# Side-chain substitutions in a minibinder against a PRC-barrel protein

The binder covers a mixed surface on a PRC-barrel domain-containing protein from Virgibacillus siamensis. It comprises a proline-containing loop, a stretch rich in acidic residues, and a loop bearing a tryptophan and a phenylalanine. All structures and binding outcomes here are computed predictions, with no experimental measurement behind them.

Target sequence: MHYLTSTLKTYNIYATDGEMGKIHDLYFDDDKWGLRYVVVDSRKWLPGRRVLLSPASFDSIDSKEAFVKAKEDKETIRNSPKVPEGQPITREVEKSLTGYYGWGRYWTDSLVGGVQPRPYNDVRNEALAKDQIQQEMNLNEETNLDLRSADETMDYKVHADDGKLGHAADLVLDDHYWKMRYLIVESEGLPNENNYYVMDLEDVESVDWFEGDIYVRGSLDSIKQKRSYQAKEDILADL

Starting binder, 75 residues: SRAEQDARDRVEVGMLIVKINRMLKELEAKGVDVSEERRKLEQITRDWNEGKDIRVTRRYAYHLLFLVRKIAREQ

Predicted complex (target, then binder):
């Protein structure tokens, strides 16, 4: 199933024993685009703090009723390490959360942490573990994985080989692998204004986080000859 | 090595401090209240000067850049 991150931010998250709040933002790693945390707007029951959950804690997503079910109850989440508002998610915070919840650590151990984008932590699969080891062996030993938010990437300038295509309008999450799969680009200044284009994230050559620029493979003409959309929601039907 | 990566990160954070300061000046010239963001930049600058853990400082700097971009976008 594919989800627009803008749509996911309208979803309610439920603990086993009640509603916690809506998804406020989604954090992914800047190497594999793997979803690492959702930020829950928990102001109604835990004012003054952010609640973070990994996809490893997701039991189910219901797109028809617009909710996510977590595996934990509210008391477990209430007692989780606190994540201060207005500050970044630091590695120290990530270590505290992963230690508390038993989530894998995507930045160190590829066998357990490197592929934790799927909602499963308690059952071992030897074939999948071997695939995870293979992927980790291809990583640089000194890889500096950072977290980026979906909100952070919105309105980044998107550049094709030969000019500006438009700006980042959304991301598409794949809930099978728990990773961002596609970039939604809104083009500017043409008779097809407000048209959306879909870019596979594998065609993103680089992101300059310092300047807020995304560079994609292909010419403007080649990209614009692909199907365009009037609304982001129409894209999901074709995926 | 770790020392070489830290040196690159220190240069990057120094550039982030300059960039964020320029953005804050532009917002202040428009009359936008960015006093909290200014205080955060001052703390990042102190941490950078004092040689605090540069990877932590880098995350704070990028987070502040994101917050300031969001404020600018809303203008």

The binder's third helix supplies most of the contacts, running from target G86–T90 and D146 to target D155 and Y156. Its first helix lies against target F210, and its second reaches the backbone of target G86. Each mutant is made from, and compared with, the best design so far, called the template.

## R55->M + R58->M + R59->F

This mutant is far inferior by the score, and cannot be placed reliably on the target. In the template's third helix, R55 grazes target N144, R58 forms a salt bridge with target D146, and R59 pairs with target E94 and D146. Hydrophobic side chains cannot replace these ion pairs, although the loss cannot be assigned to any one substitution.

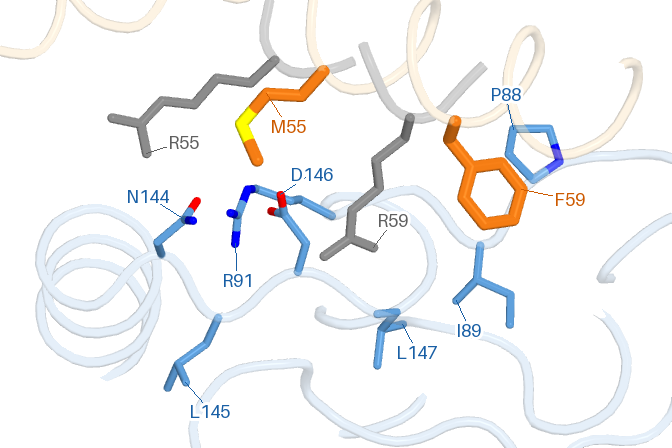
Binder R59->F and R55->M near target P88, R91, N144 and D146, with old side chains gray, new ones orange and target residues blue. Each close-up shows one of several predicted models, with close polar atoms joined by dashes; a bond that most other predictions lack is treated as absent in the text.

## Q5->S + F66->H + R69->Y

Predicted binding is severely impaired, and no dependable complex emerges. Binder Q5 only brushes target N144, whereas F66 packs against target D151 and E152. Binder R69 hydrogen-bonds to target Y156 and the backbone of W209, F210 and E211. Tyrosine cannot mimic the several donors of a guanidinium group, which may contribute.

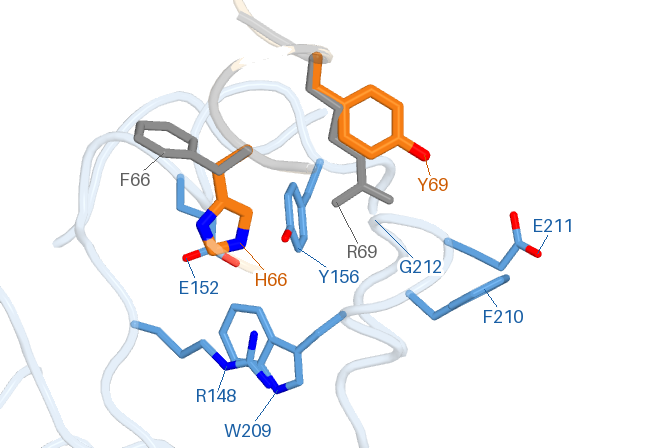
Binder R69->Y and F66->H, laid onto the template's pose, near target E152, Y156 and W209–G212.

## R59->K

The score is essentially unchanged, and the template stays. Lysine keeps the salt bridge to target D146 and packs on target P88. It gives up arginine's hydrogen bond to the backbone of target I89, its packing on T90 and its pairing with E94, but also its proximity to the positive R91. Either these changes offset one another or the lost contacts matter little.

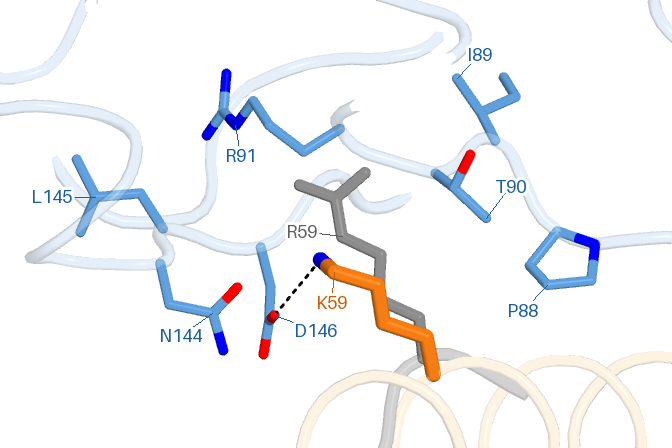
Binder R59->K beside target P88–R91 and D146.

## K19->E + K40->E + R73->N

This combination is predicted to impair binding greatly, leaving the binder's position uncertain. Binder K19 lies on target F210 and pairs with E211, K40 hydrogen-bonds to the backbone of target G86, and R73 pairs with target D155. Removing three positive charges and adding two negative ones probably suits this acidic surface poorly.

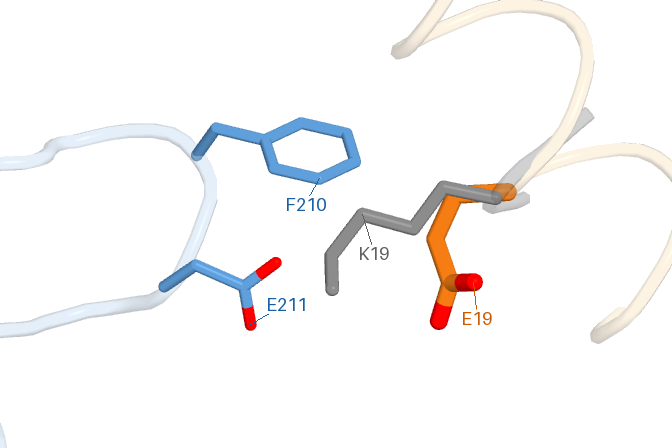
Binder K19->E beside target F210 and E211.

## S1->T + R69->L

By the score the mutant is much inferior, with no credible binding arrangement. Binder S1 has no steady target contact, so suspicion falls on position 69. A leucine side chain cannot donate any of the hydrogen bonds that arginine makes to target Y156 and the W209–E211 backbone.

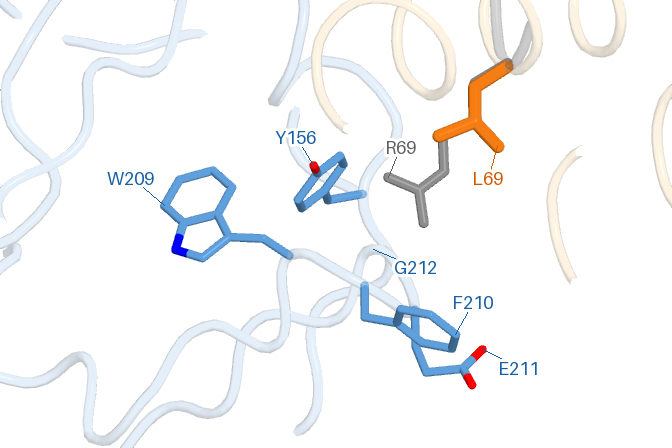
Binder R69->L, laid onto the template's pose, near target Y156 and W209–G212.

## R58->Y + F66->M

A large impairment of binding is predicted, and the complex is no longer well defined. Tyrosine removes binder R58's charge, which sits near the like-charged target R148 but also pairs with D146. Methionine replaces the flat ring that rests on target D151 and E152. Either change could be responsible.

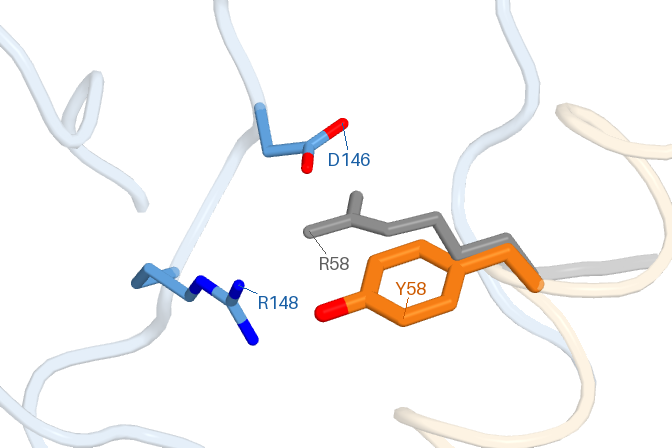
Binder R58->Y, laid onto the template's pose, near target D146 and R148.

## D9->N + R59->L

This mutant is superior by the score and becomes the template. Binder position 9 makes no steady contact in either form. L59 trades arginine's polar contacts for packing on target P88 and T90, and puts no charge of its own beside target R91. Elsewhere, binder Y62 gains contact with target F210 and K70 pairs with target D151, although R55 now approaches the like-charged R91. Nonpolar packing on the proline plausibly helps, but neither substitution is tested alone.

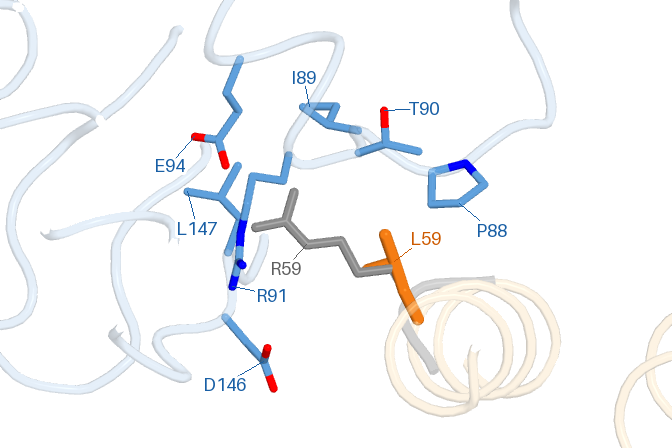
Binder R59->L among target P88–R91, E94 and D146.

## F66->H + R73->Q

The pair is predicted to impair binding sharply. Binder H66 still packs on target E152, as phenylalanine does, and also touches D151. Q73, however, only skims target M154 and D155, where arginine forms salt bridges with D151 and D155. The lost charge pairing is the more visible explanation, though the more polar ring at position 66 may also be costly.

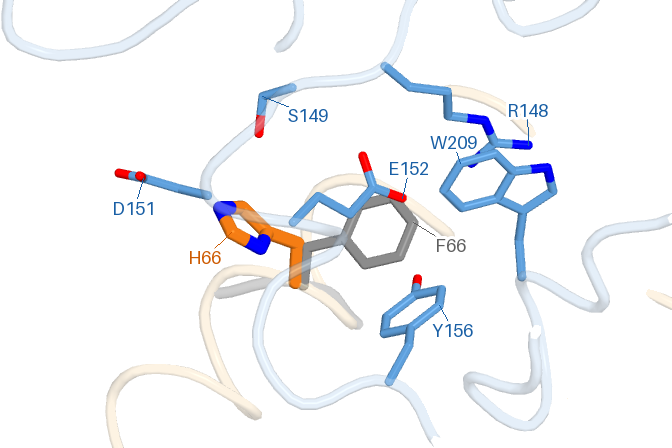
Binder F66->H near target R148, D151, E152 and W209.

## K19->D + F66->I + R73->K

The score marks this mutant as far inferior, and its placement is unreliable. Aspartate puts a negative charge where binder K19 pairs with target E211, and isoleucine removes the ring lying on target E152. K73 stays positive but has less reach than the arginine that bridges target D151 and D155. The individual effects cannot be separated.

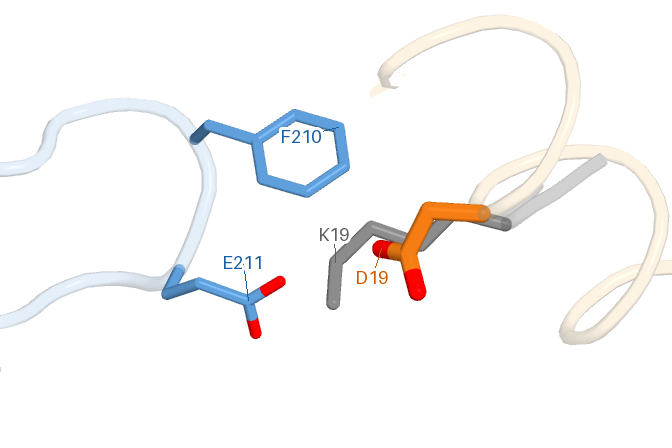
Binder K19->D beside target F210 and E211.

## M15->K

This single substitution is predicted to improve binding and is carried forward. Both side chains pack on target F210 from the binder's first helix, lysine presumably through its methylene chain. Added positive charge may suit the acidic surface, but no new salt bridge appears, so the contacts do not explain the gain.

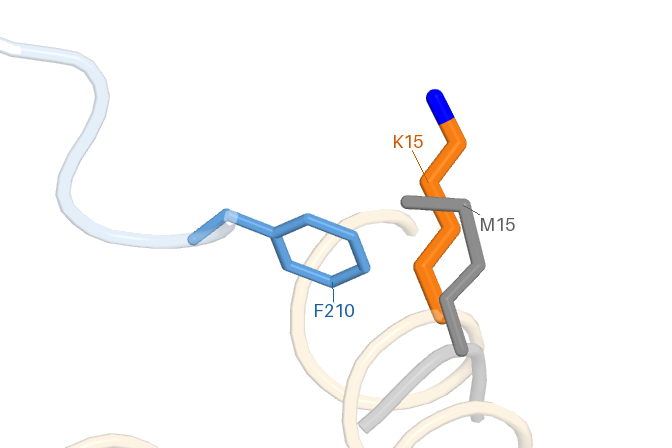
Binder M15->K against target F210.

## F66->M

Methionine is inferior by the score, so phenylalanine stays. In the current template, binder F66 packs on both target D151 and E152, while M66 retains only E152. The substitution is made alone, and suggests that a broad, rigid ring covers this helical patch better than a flexible chain.

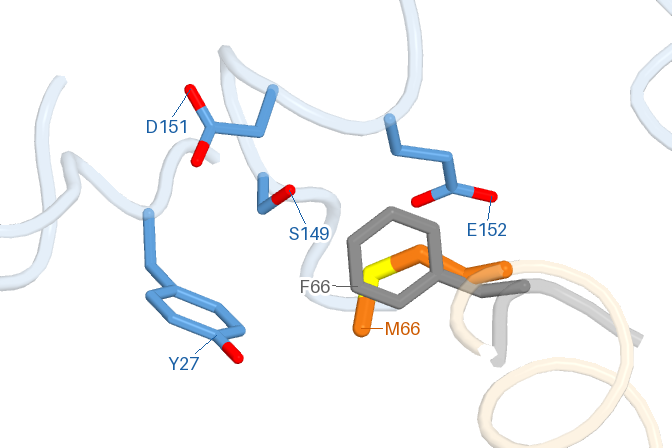
Binder F66->M near target Y27, S149, D151 and E152.

## R58->P + R69->Q + R73->Q

Predicted binding deteriorates greatly, with no trustworthy model of the complex. The binder loses the arginines that pair with target D146, hydrogen-bond to Y156 and the W209–F210 backbone, and pack on D155. Glutamine is shorter and neutral, and proline may additionally distort the third helix.

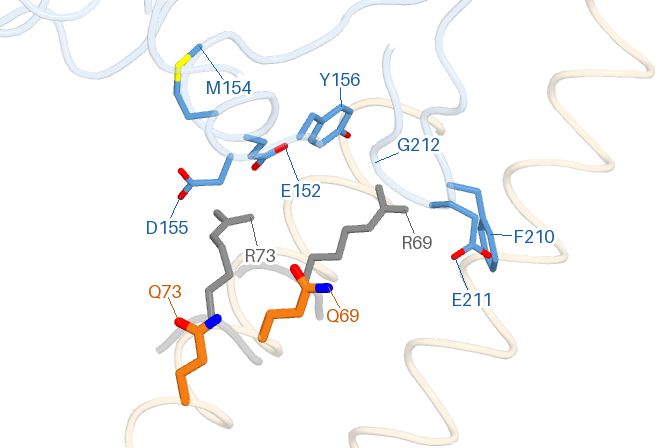
Binder R69->Q and R73->Q near target M154–Y156 and F210–G212.

## K15->Y + L59->H

This mutant is far inferior by the score and adopts no convincing position. Rings replace the binder's lysine on target F210 and its leucine on target P88 and T90. One or both may fit worse than the aliphatic chains, but no new contacts are available to judge by.

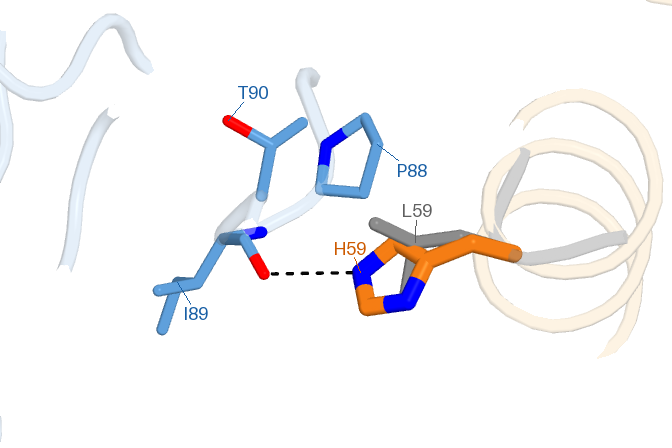
Binder L59->H beside target P88, I89 and T90.

## L59->Q + H63->Y + A72->M

Together these substitutions are predicted to improve binding, and all three enter the template. Binder Q59 packs on target P88 and T90 as leucine does, so this contact does not require a hydrophobic residue. Y63 preserves histidine's packing on target G86, Q87 and P88 and adds a hydrogen bond to target R50, presumably through its hydroxyl. Binder position 72 has no steady contact before or after, while Y62 regains packing on target R148. The new hydrogen bond is a plausible source of the gain, though it is not isolated.

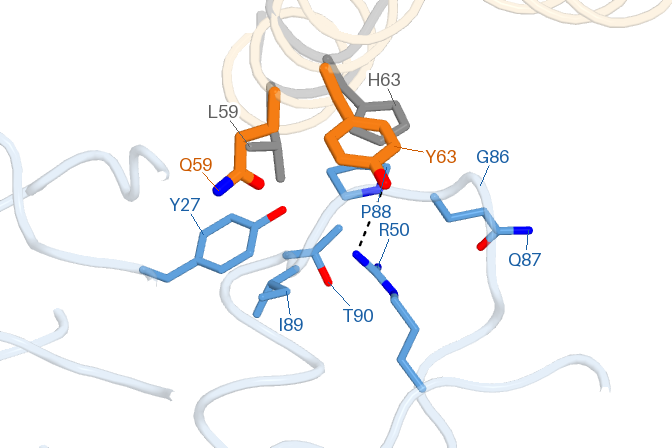
Binder H63->Y and L59->Q near target R50 and G86–T90.

## Y62->F + F66->V

The result is much inferior by the score. Binder Y62 packs on target R148, W209 and F210, but F62 keeps only W209. The smaller V66 touches target E152 and loses D151, and binder R73 loses its salt bridge to target D155. Thinner packing in the middle of the helix may thus unsettle contacts farther along it.

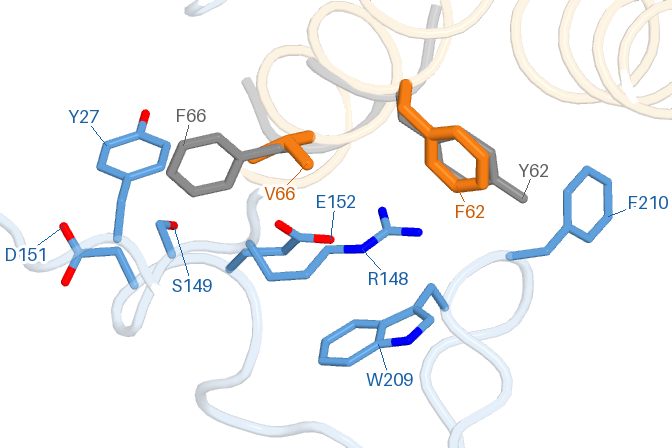
Binder Y62->F and F66->V near target R148, D151, E152, W209 and F210.

## K15->V + K19->H + Y63->H

These changes are predicted to impair binding heavily, and the model gives no secure placement. Both binder lysines on target F210 are shortened, and the charge that pairs with target E211 is largely removed. Position 63 loses the tyrosine that bonds to target R50. Earlier templates tolerate H63, so that reversion alone is unlikely to explain the collapse.

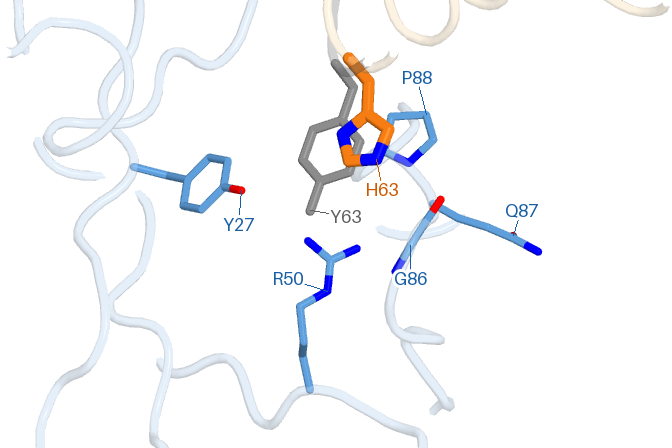
Binder Y63->H near target R50 and G86–P88.

## K15->M + Q59->T + R69->N

This mutant is inferior by the score, and the template is kept. Binder M15 still packs on target F210, but undoes an earlier favorable substitution. T59 retains target P88 and loses T90, while binder Y60 loses target Q87. N69 makes no steady contact, apparently too short to reach target Y156 and the W209–F210 backbone. Each change could contribute.

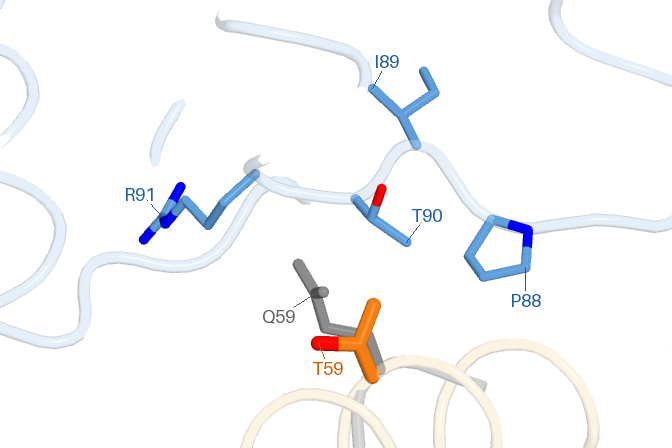
Binder Q59->T beside target P88–R91.

## The final design and what the target favors

The best design carries D9->N + M15->K + R59->Q + H63->Y + A72->M relative to the start. It is far superior to the starting binder by the score, and its interface is predicted with confidence.

Final sequence: SRAEQDARNRVEVGKLIVKINRMLKELEAKGVDVSEERRKLEQITRDWNEGKDIRVTRQYAYYLLFLVRKIMREQ

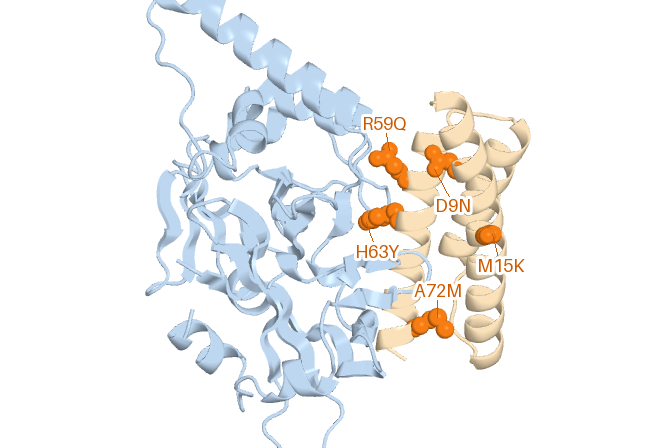
The whole final complex, with the target pale blue, the binder pale orange and side chains that differ from the start as orange spheres.

The predictions favor an aromatic center on the binder's third helix. Y62 spans target R148, W209 and F210, and Y63 lies along target G86–P88 and bonds to R50. F66 covers target D151 and E152, where methionine is an inferior replacement. At binder position 59, leucine and glutamine both pack on target P88 and T90 in improved designs, so a positive charge appears unnecessary there. Binder Y60 rests on the same loop.

Around this center, the predictions favor long, basic side chains: binder R58 for target D146, R69 for Y156 and the W209–F210 backbone, and R73 for D155. On the first helix, K15, L16 and K19 cover target F210, with K19 also pairing with E211, while K40 on the second helix bonds to the backbone of target G86.

The changes to avoid, by these predictions, are acidic residues at binder position 19, loss of the arginines at 58, 69 and 73, and smaller side chains at 62 and 66. Most of this evidence comes from combined substitutions, and only the preferences for K15 over methionine and F66 over methionine rest on single changes.